# Fitting a minibinder to an adhesin's lysines and aromatic rings

The surface this binder covers belongs to an adhesin from Pseudomonadota. It combines a lysine-rich helical stretch, aromatic rings on strands and a loop, and a helical patch bearing proline, glutamine and asparagine.

The target sequence, possibly a single domain of the protein: MMAGILIPGKKIPDVGAVIVSDSVAFSAKQLDKKFKHAIDFDIVTTKKNPETLKQYETAIKSHLDDAATTENGTYGFVKDSKVFFNSNTNNAVVIDKSGEFITGFKVIPGTPQYDNYMKNGILR

The starting minibinder, 68 residues long: QRYEREYRRFKLFKEAYYMRYGVNLSDEAIRRKMAEAFRAYGEDNGLSDEELARFDEEQVLEVLGFDF

Computed backbone of the complex, before any changes:
Amino acid sequence: MMAGILIPGKKIPDVGAVIVSDSVAFSAKQLDKKFKHAIDFDIVTTKKNPETLKQYETAIKSHLDDAATTENGTYGFVKDSKVFFNSNTNNAVVIDKSGEFITGFKVIPGTPQYDNYMKNGILR
Amino acid sequence: QRYEREYRRFKLFKEAYYMRYGVNLSDEAIRRKMAEAFRAYGEDNGLSDEELARFDEEQVLEVLGFDF
């Protein structure tokens, strides 16, 4: 941890800033259930095992920490949830109000879901 | 009353699938997806069929979110 080190006259990485992925709890059960969406995050395999579940978790974290990813709107099926959307990939990651990972998938342009999310900020 | 509640759940599922995929699945396909979603949700949460039958609309939306 780099926190608490101050060097006069030198800029250091933003210590103590919240990195979105560090604030998210990933349960093995939820990753397992939502692994069906892993291909949207370029995990090109149907084999579900500890290694591929870890790859999916890592891809979700990379999405959350990507500079193009913004927190915008809510997931209509989970009250008070947050949606982290990336306009370069059209991937969305949903985090509930307690900080738990809910799901991640690609929002497909041209679908009613995409249009509603863009217009009203509600992903459903 | 039971029939009306079942019809409202069916409409919620049909609409949700249309929103997500941009196509209307057949009524049979939607009923199959409903049955599997409620079964899986009940299994995951330790809920009986009677408990699931009493779910209100917000709880049905939670089943949809679990399914998607």
């Amino acid at each position: 941890m780099m926190a608490g080190i101050l060097i006069p006259g030198k800029k250091i990485p933003d210590v103590g800033a919240v990195i979105v992925s560090d604030s998210v709890a990933f349960s093995a059960k939820q990753l397992d259930k939502k692994f069906k969406h892993a291909i949207d995050f370029d995990i090109v395999t149907t084999k579900k095992n500890p290694e591929t579940l870890k790859q999916y978790e890592t891809a979700i974290k990379s999405h959350l920490d990507d500079a193009a990813t913004t927190e915008n709107g809510t997931y209509g099926f989970v009250k008070d949830s947050k949606v982290f959307f990336n306009s370069n990939t059209n991937n969305a990651v949903v985090i509930d109000k307690s900080g738990e990972f809910i799901t991640g998938f690609k929002v497909i342009p041209g679908t009613p879901q995409y249009d509603n999310y863009m217009k009203n900020g509600i992903l459903r | 009353q039971r029939y009306e509640r079942e019809y409202r759940r069916f409409k919620l599922f049909k609409e949700a699938y249309y929103m997500r995929y941009g196509v209307n699945l057949s009524d049979e396909a939607i009923r199959r997806k409903m049955a599997e979603a409620f079964r899986a949700y009940g299994e995951d949460n330790g809920l009986s069929d009677e408990e699931l039958a009493r779910f209100d609309e917000e709880q049905v939306l939670e089943v949809l979110g679990f399914d998607f």

At the start, the binder's first helix meets target Phe77, Phe105 and the patch around Pro112. Its fourth helix and tail also rest on Phe77, while their backbone hydrogen-bonds to target Lys33, Lys34, Lys36 and His37.

All structures and binding effects here are computed predictions, not measurements. Each trial adds mutations to the baseline, meaning the best binder so far, and is compared with it.

## 1. What does L64M/G65M/D67G do to binding?

It is predicted to weaken binding greatly, so the starting design stays. In the binder's fourth helix, Leu64 lies against target Phe77, while the backbones of Gly65 and Asp67 hydrogen-bond to target Lys34 and Lys36. The variant cannot be placed reliably, leaving its contacts unknown. A flexible glycine at 67 may loosen the helix end.

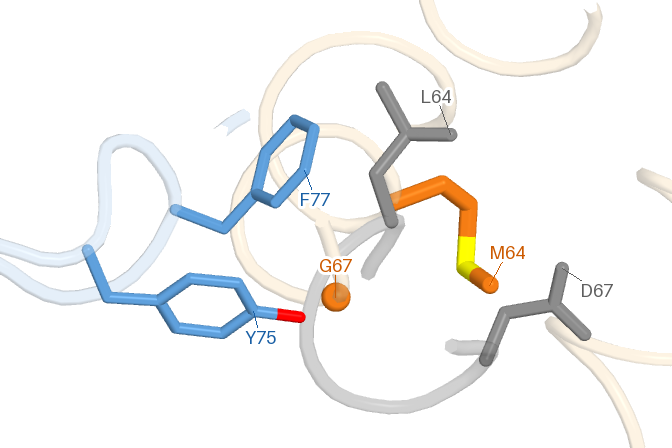
L64M and D67G are overlaid on the earlier pose near target Tyr75 and Phe77, with old side chains gray, new ones orange and target residues blue. Here and below, any dashes link polar atoms that lie close in one sampled model; the discussion ignores those that don't recur across predictions.

## 2. How does D56N/G65D/D67S fare?

Binding is predicted to strengthen, and this becomes the baseline. Binder Asp65 keeps glycine's backbone hydrogen bond to target Lys34 and adds a salt bridge to that lysine. It also hydrogen-bonds to target Tyr75 and nestles against Tyr75 and Phe77.

Binder Ser67 preserves the backbone bond to target Lys36, loop position 56 makes no lasting contact, and binder Phe66 loses its backbone bond to target Lys34. A carboxylate that pairs with both a lysine and a tyrosine is the likeliest source of the gain, although it is not tested alone.

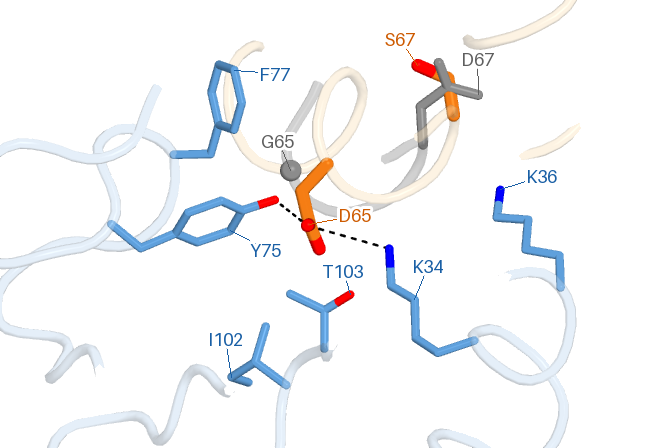
G65D and D67S are shown with target Lys34, Lys36, Tyr75 and Phe77.

## 3. What happens with M19D/D44E/E50L?

These mutations are predicted to weaken binding and are dropped. In the baseline's first helix, Met19 spreads across target Pro112, Asn116 and Arg124. Aspartate keeps the backbone bond to target Gln113 but trades that packing for a salt bridge to Arg124.

In the binder's second helix, Glu44 only grazes target Lys29 and Lys33, losing Asp44's salt bridge to Lys29. Position 50 has no steady contact either way. The new charge pair apparently fails to repay the losses.

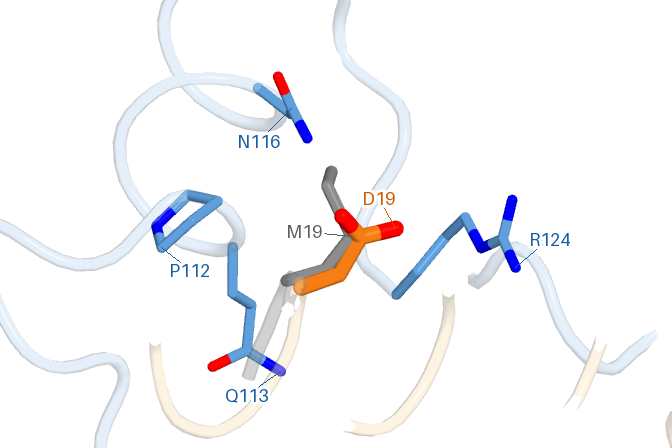
M19D is shown with target Pro112, Gln113, Asn116 and Arg124.

## 4. What is the effect of Y18I/D44H/F66E?

Much weaker binding is predicted, and the baseline stands. Beforehand, binder Tyr18 rests on target Pro112, binder Asp44 pairs with target Lys29, and binder Phe66 lies along target Lys33. No dependable structure of the new complex emerges. Removing aromatic surface and the acid facing Lys29 could each contribute.

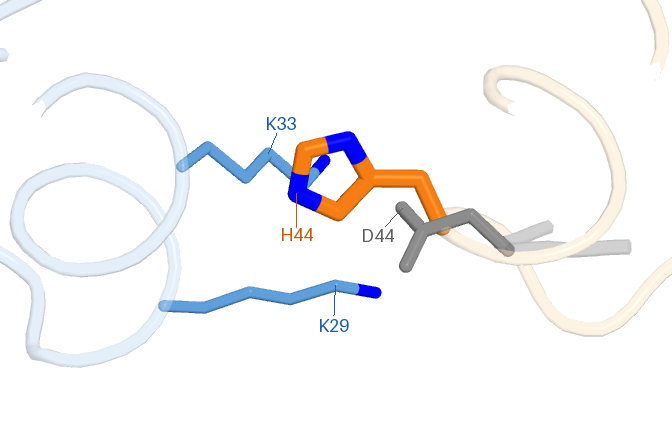
D44H is overlaid on the earlier pose beside target Lys29 and Lys33.

## 5. Where does L12E/S67H/F68V lead?

The set is predicted to weaken binding sharply and is discarded. Binder His67 exchanges the backbone bond to target Lys36 for one to Tyr75, and leans on Tyr75 and Phe77. Binder Val68 keeps its bond to target His37 but loses Lys36 and Phe77. Binder Leu12 only brushed target Arg124, and glutamate there finds no steady partner.

The binder also shifts. Despite new contacts, including a salt bridge from its Glu62 to target Lys29, its Leu61 and Leu64 leave target Phe77. Disrupted packing around that ring may outweigh the additions.

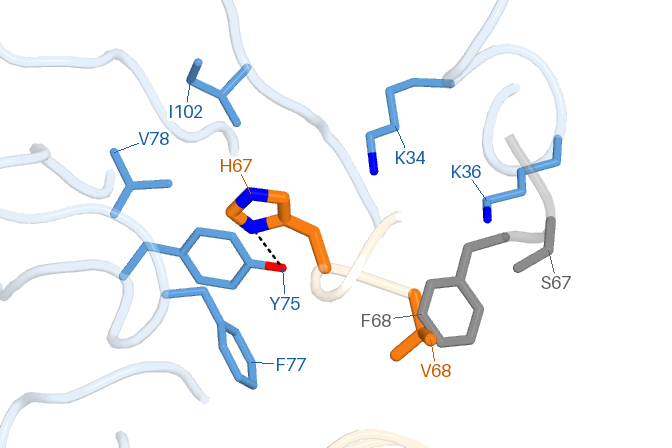
S67H and F68V appear near target Lys36, Tyr75 and Phe77, with the old binder overlaid on the new pose.

## 6. How does Y18I/E58W/F68W compare?

Predicted binding falls steeply, so nothing is kept. Binder Ile18 scarcely reaches target Pro112, where tyrosine sat. Binder Trp58 covers target Phe77, Val78 and Lys79, whereas glutamate only skimmed Lys79. At the binder's tail, Trp68 still touches Phe77, but its backbone bonds to target Lys34 instead of Lys36 and His37. The added aromatic surface seems not to offset the changes at Pro112 and the tail.

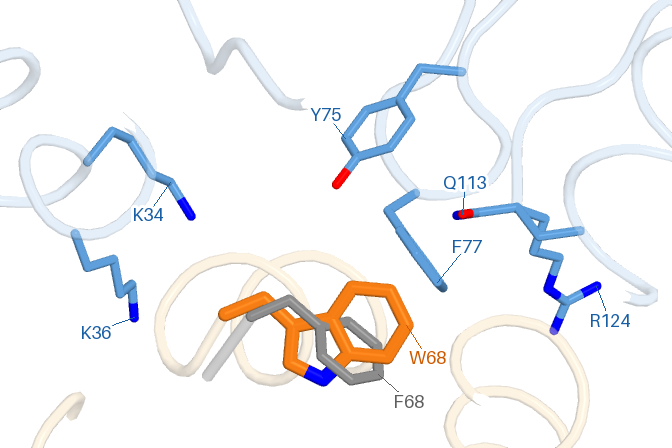
F68W is shown with target Lys34, Lys36, Tyr75 and Phe77.

## 7. What comes of D44E/D65H/S67D?

This combination is predicted to weaken binding greatly and is set aside. Binder His65 touches target Tyr75, Phe77 and Ile102 and keeps the backbone bond to Lys34, but loses aspartate's salt bridge and its hydrogen bond to Tyr75. Binder Glu44 again forfeits the bridge to target Lys29, while Asp67 retains the backbone bond to target Lys36. The pattern suggests that packing is a poor substitute for charge pairing beside these lysines.

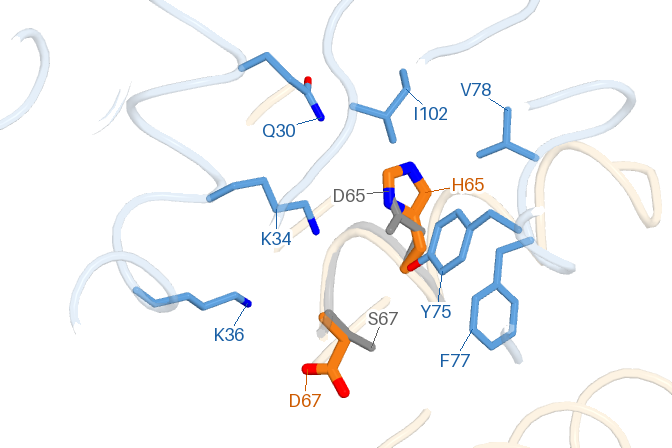
D65H and S67D are shown with target Lys34, Lys36, Tyr75, Phe77 and Ile102.

## 8. What does R20T/L61I/E62A change?

Binding is predicted to weaken, leaving the baseline in place. Binder Thr20 gives up arginine's packing against target Phe105 for hydrogen bonds to Gln113 and Arg124. Binder Ile61 still meets target Phe77, while Ala62 loses glutamate's faint touch there. Binder Ala16 and Phe68 also leave that ring, though Phe68 gains a backbone bond to target Arg124. Lost cover on the target's rings is a plausible cost.

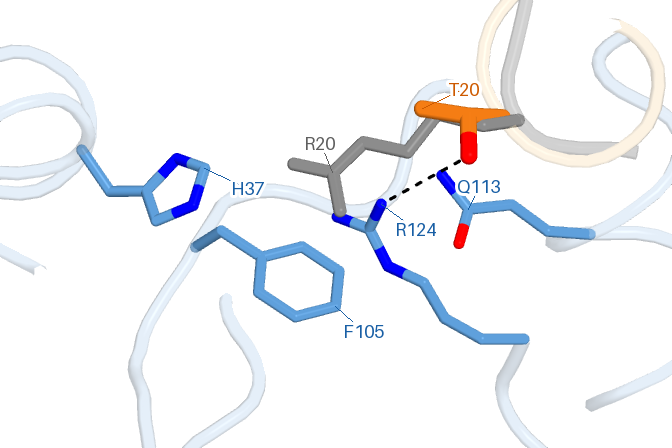
R20T is shown with target His37, Phe105, Gln113 and Arg124.

## 9. What happens with D49E/F55L/S67Y?

The trio is predicted to strengthen binding and is carried forward. Binder positions 49, in the third helix, and 55, in a loop, have no lasting target contact before or after. Binder Tyr67 makes the same backbone bond to target Lys36 as serine. The contacts do not explain this gain.

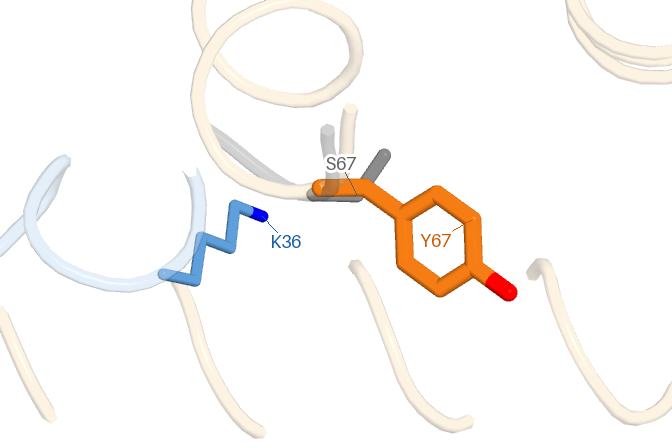
S67Y is shown beside target Lys36.

## 10. How does A40Q/L61D fare?

Predicted binding is essentially unchanged, and the baseline is retained. Binder position 40, in the second helix, still has no steady partner. Binder Asp61 touches target Phe77 as leucine did, while binder Ala16 loses its contact with the ring. Aspartate is an unlikely match for a phenyl ring, so this tolerance may mean that position 61 is partly exposed to water.

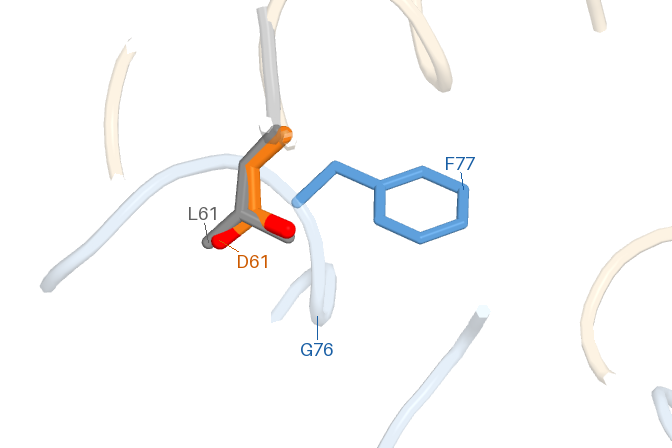
L61D is shown with target Gly76 and Phe77.

## 11. What is the effect of M19V/L61W/F68W?

A large loss of binding is predicted, and the mutations are dropped. They alter binder Met19 on the target's Pro112 patch, Leu61 on target Phe77, and Phe68, whose backbone bonds to target His37. The variant's placement is too uncertain to read. Valine may lack methionine's reach, and the tryptophans may crowd the interface.

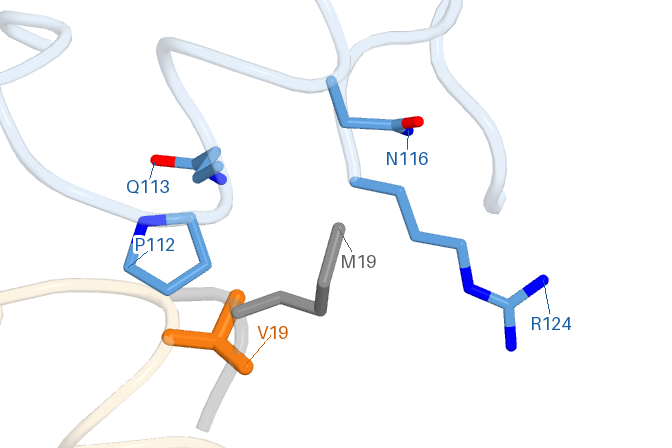
M19V is shown with target Pro112, Gln113, Asn116 and Arg124.

## 12. What does E4L/R8E do to binding?

This pair is predicted to strengthen binding and joins the baseline. Neither binder position 4, in the opening loop, nor 8, in the first helix, holds a target contact before or after, so contacts offer no explanation. An effect on the binder's own fold is one possibility.

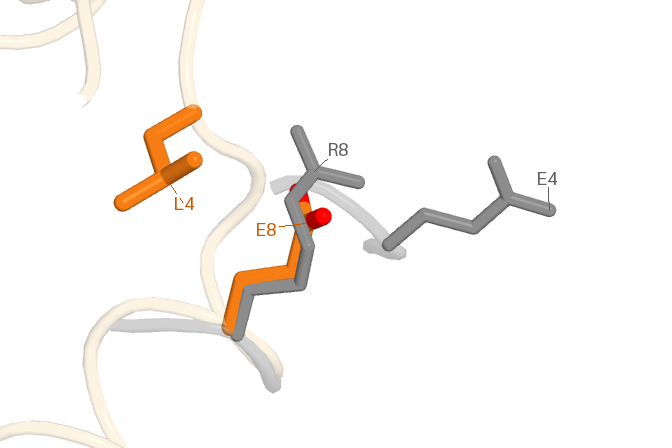
E4L and R8E appear with the old binder overlaid on the new pose and no target residue close enough to draw.

## 13. How does R20Y/L64F/F68W compare?

Binding is expected to be far weaker, so the baseline stays. Binder Tyr20 keeps contact with target Phe105 and adds Gln113, while Phe64 remains on target Phe77. Binder Trp68 keeps the bond to target His37 and adds Lys36 and Phe77 as partners. Elsewhere, binder Asp44 gains a bridge to target Lys29, and binder Phe66 loses its backbone bond to target Lys36. These contacts hardly account for so large a drop, though bulkier rings might strain the fit.

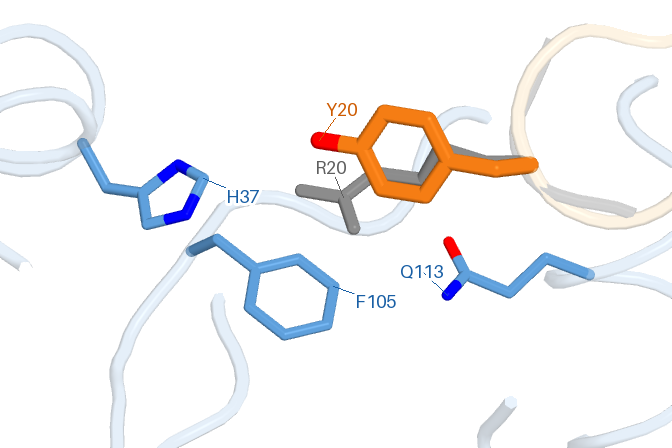
R20Y is shown with target His37, Phe105 and Gln113.

## 14. Where does R20P/F66V/F68P lead?

It is predicted to weaken binding severely and goes no further. In the baseline, Arg20 rests on target Phe105, Phe66 engages target Lys33 and Lys36, and Phe68 bonds to target His37. The variant has no trustworthy bound arrangement. Proline restricts the backbone and lacks an amide hydrogen, so it may distort both the first helix and the tail.

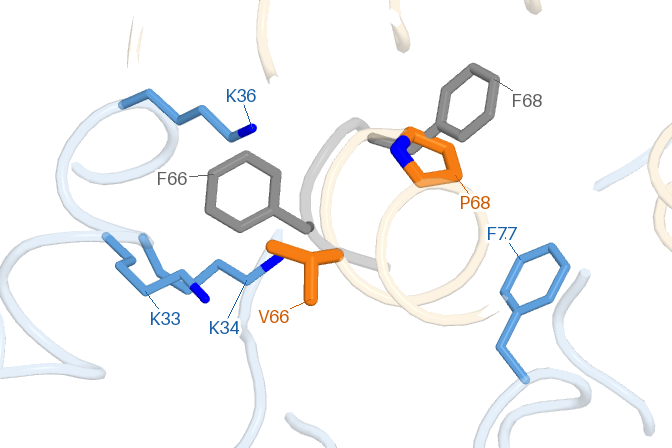
F66V and F68P are shown with target Lys33, Lys34, Lys36 and Phe77.

## 15. What comes of E49D/D65G/Y67D?

Restoring these starting residues is predicted to weaken binding greatly, and the baseline holds. Binder Gly65 keeps only its backbone bond to target Lys34, losing the salt bridge and all contact with Tyr75 and Phe77. Binder Asp67 still bonds to target Lys36, and position 49 remains without a partner. Contacts also rearrange at binder Asp44, Phe66 and Phe68. The result supports a role for Asp65, again without isolating it.

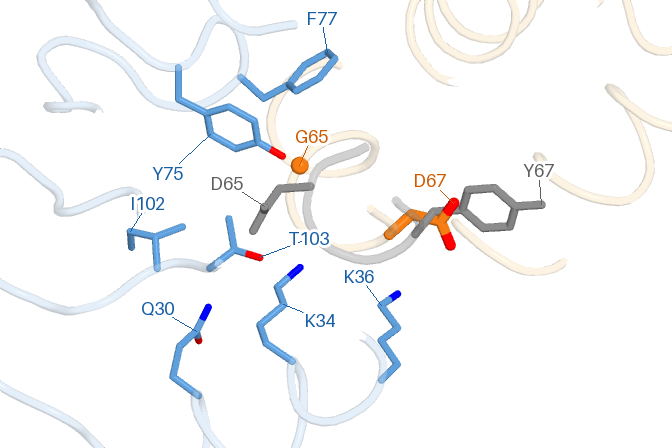
D65G and Y67D are shown with target Lys34, Lys36, Tyr75 and Phe77.

## 16. What does A16Q/M19A/R20Q change?

The prediction is much weaker binding, so these mutations are not adopted. Binder Gln16 touches target Phe77 as alanine did. Binder Ala19 keeps the backbone bond to target Gln113 but no longer reaches Pro112, Asn116 or Arg124, and binder Gln20 moves from target Phe105 to Gln113. A regained bridge from binder Asp44 to target Lys29 apparently cannot replace the first helix's lost packing.

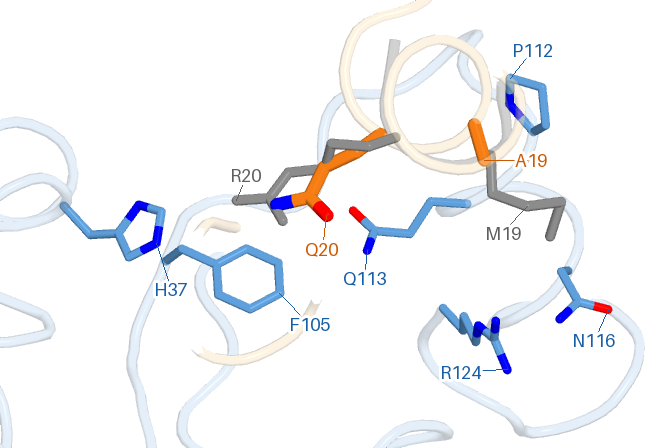
M19A and R20Q are shown with target Phe105, Pro112, Gln113, Asn116 and Arg124.

## What this target wants from a binder

The best design comes from trial 12. It carries E4L/R8E/D49E/F55L/D56N/G65D/D67Y relative to the start and is predicted to bind far more strongly, with a confidently modelled interface.

Its sequence: QRYLREYERFKLFKEAYYMRYGVNLSDEAIRRKMAEAFRAYGEDNGLSEEELARLNEEQVLEVLDFYF

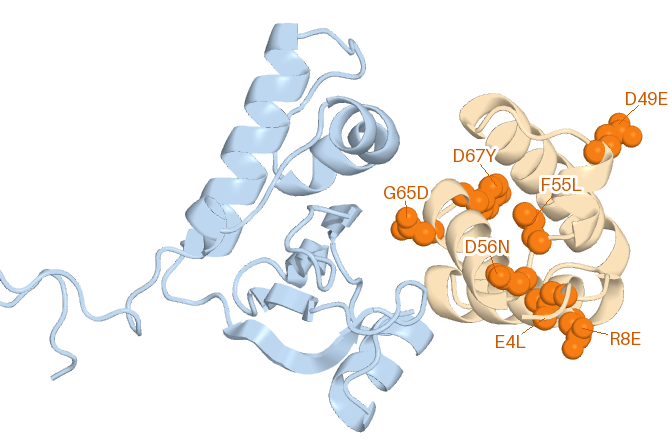
The whole final complex shows the target in pale blue and the binder in pale orange, with side chains that differ from the start as orange spheres.

Because mutations always come in groups, preferences at single positions are inferences. The predictions most clearly favor aspartate at binder position 65, where a short acid pairs with target Lys34, hydrogen-bonds to Tyr75 and touches Phe77. They also favor aspartate at binder position 44, within reach of target Lys29 or, in the final design, Lys33.

On the binder's first helix, they favor an aromatic Tyr18 against target Pro112, a long, flexible Met19 across the same patch, and Arg20 stretched along target Phe105. Binder Ala16, Leu61 and Leu64 give target Phe77 modest nonpolar cover, though position 61 tolerates aspartate. At the binder's end, Phe66 lies on target Lys33, and the backbone of residues 65 to 68 bonds to target Lys34, Lys36 and His37. Serine and tyrosine both suit position 67, while every variant replacing Phe68 fares much worse.

The predictions argue against shortening binder Met19 or Arg20, removing the acid at 65, putting proline into the contacting segments, or enlarging Phe68 to tryptophan, even when the larger ring adds contacts.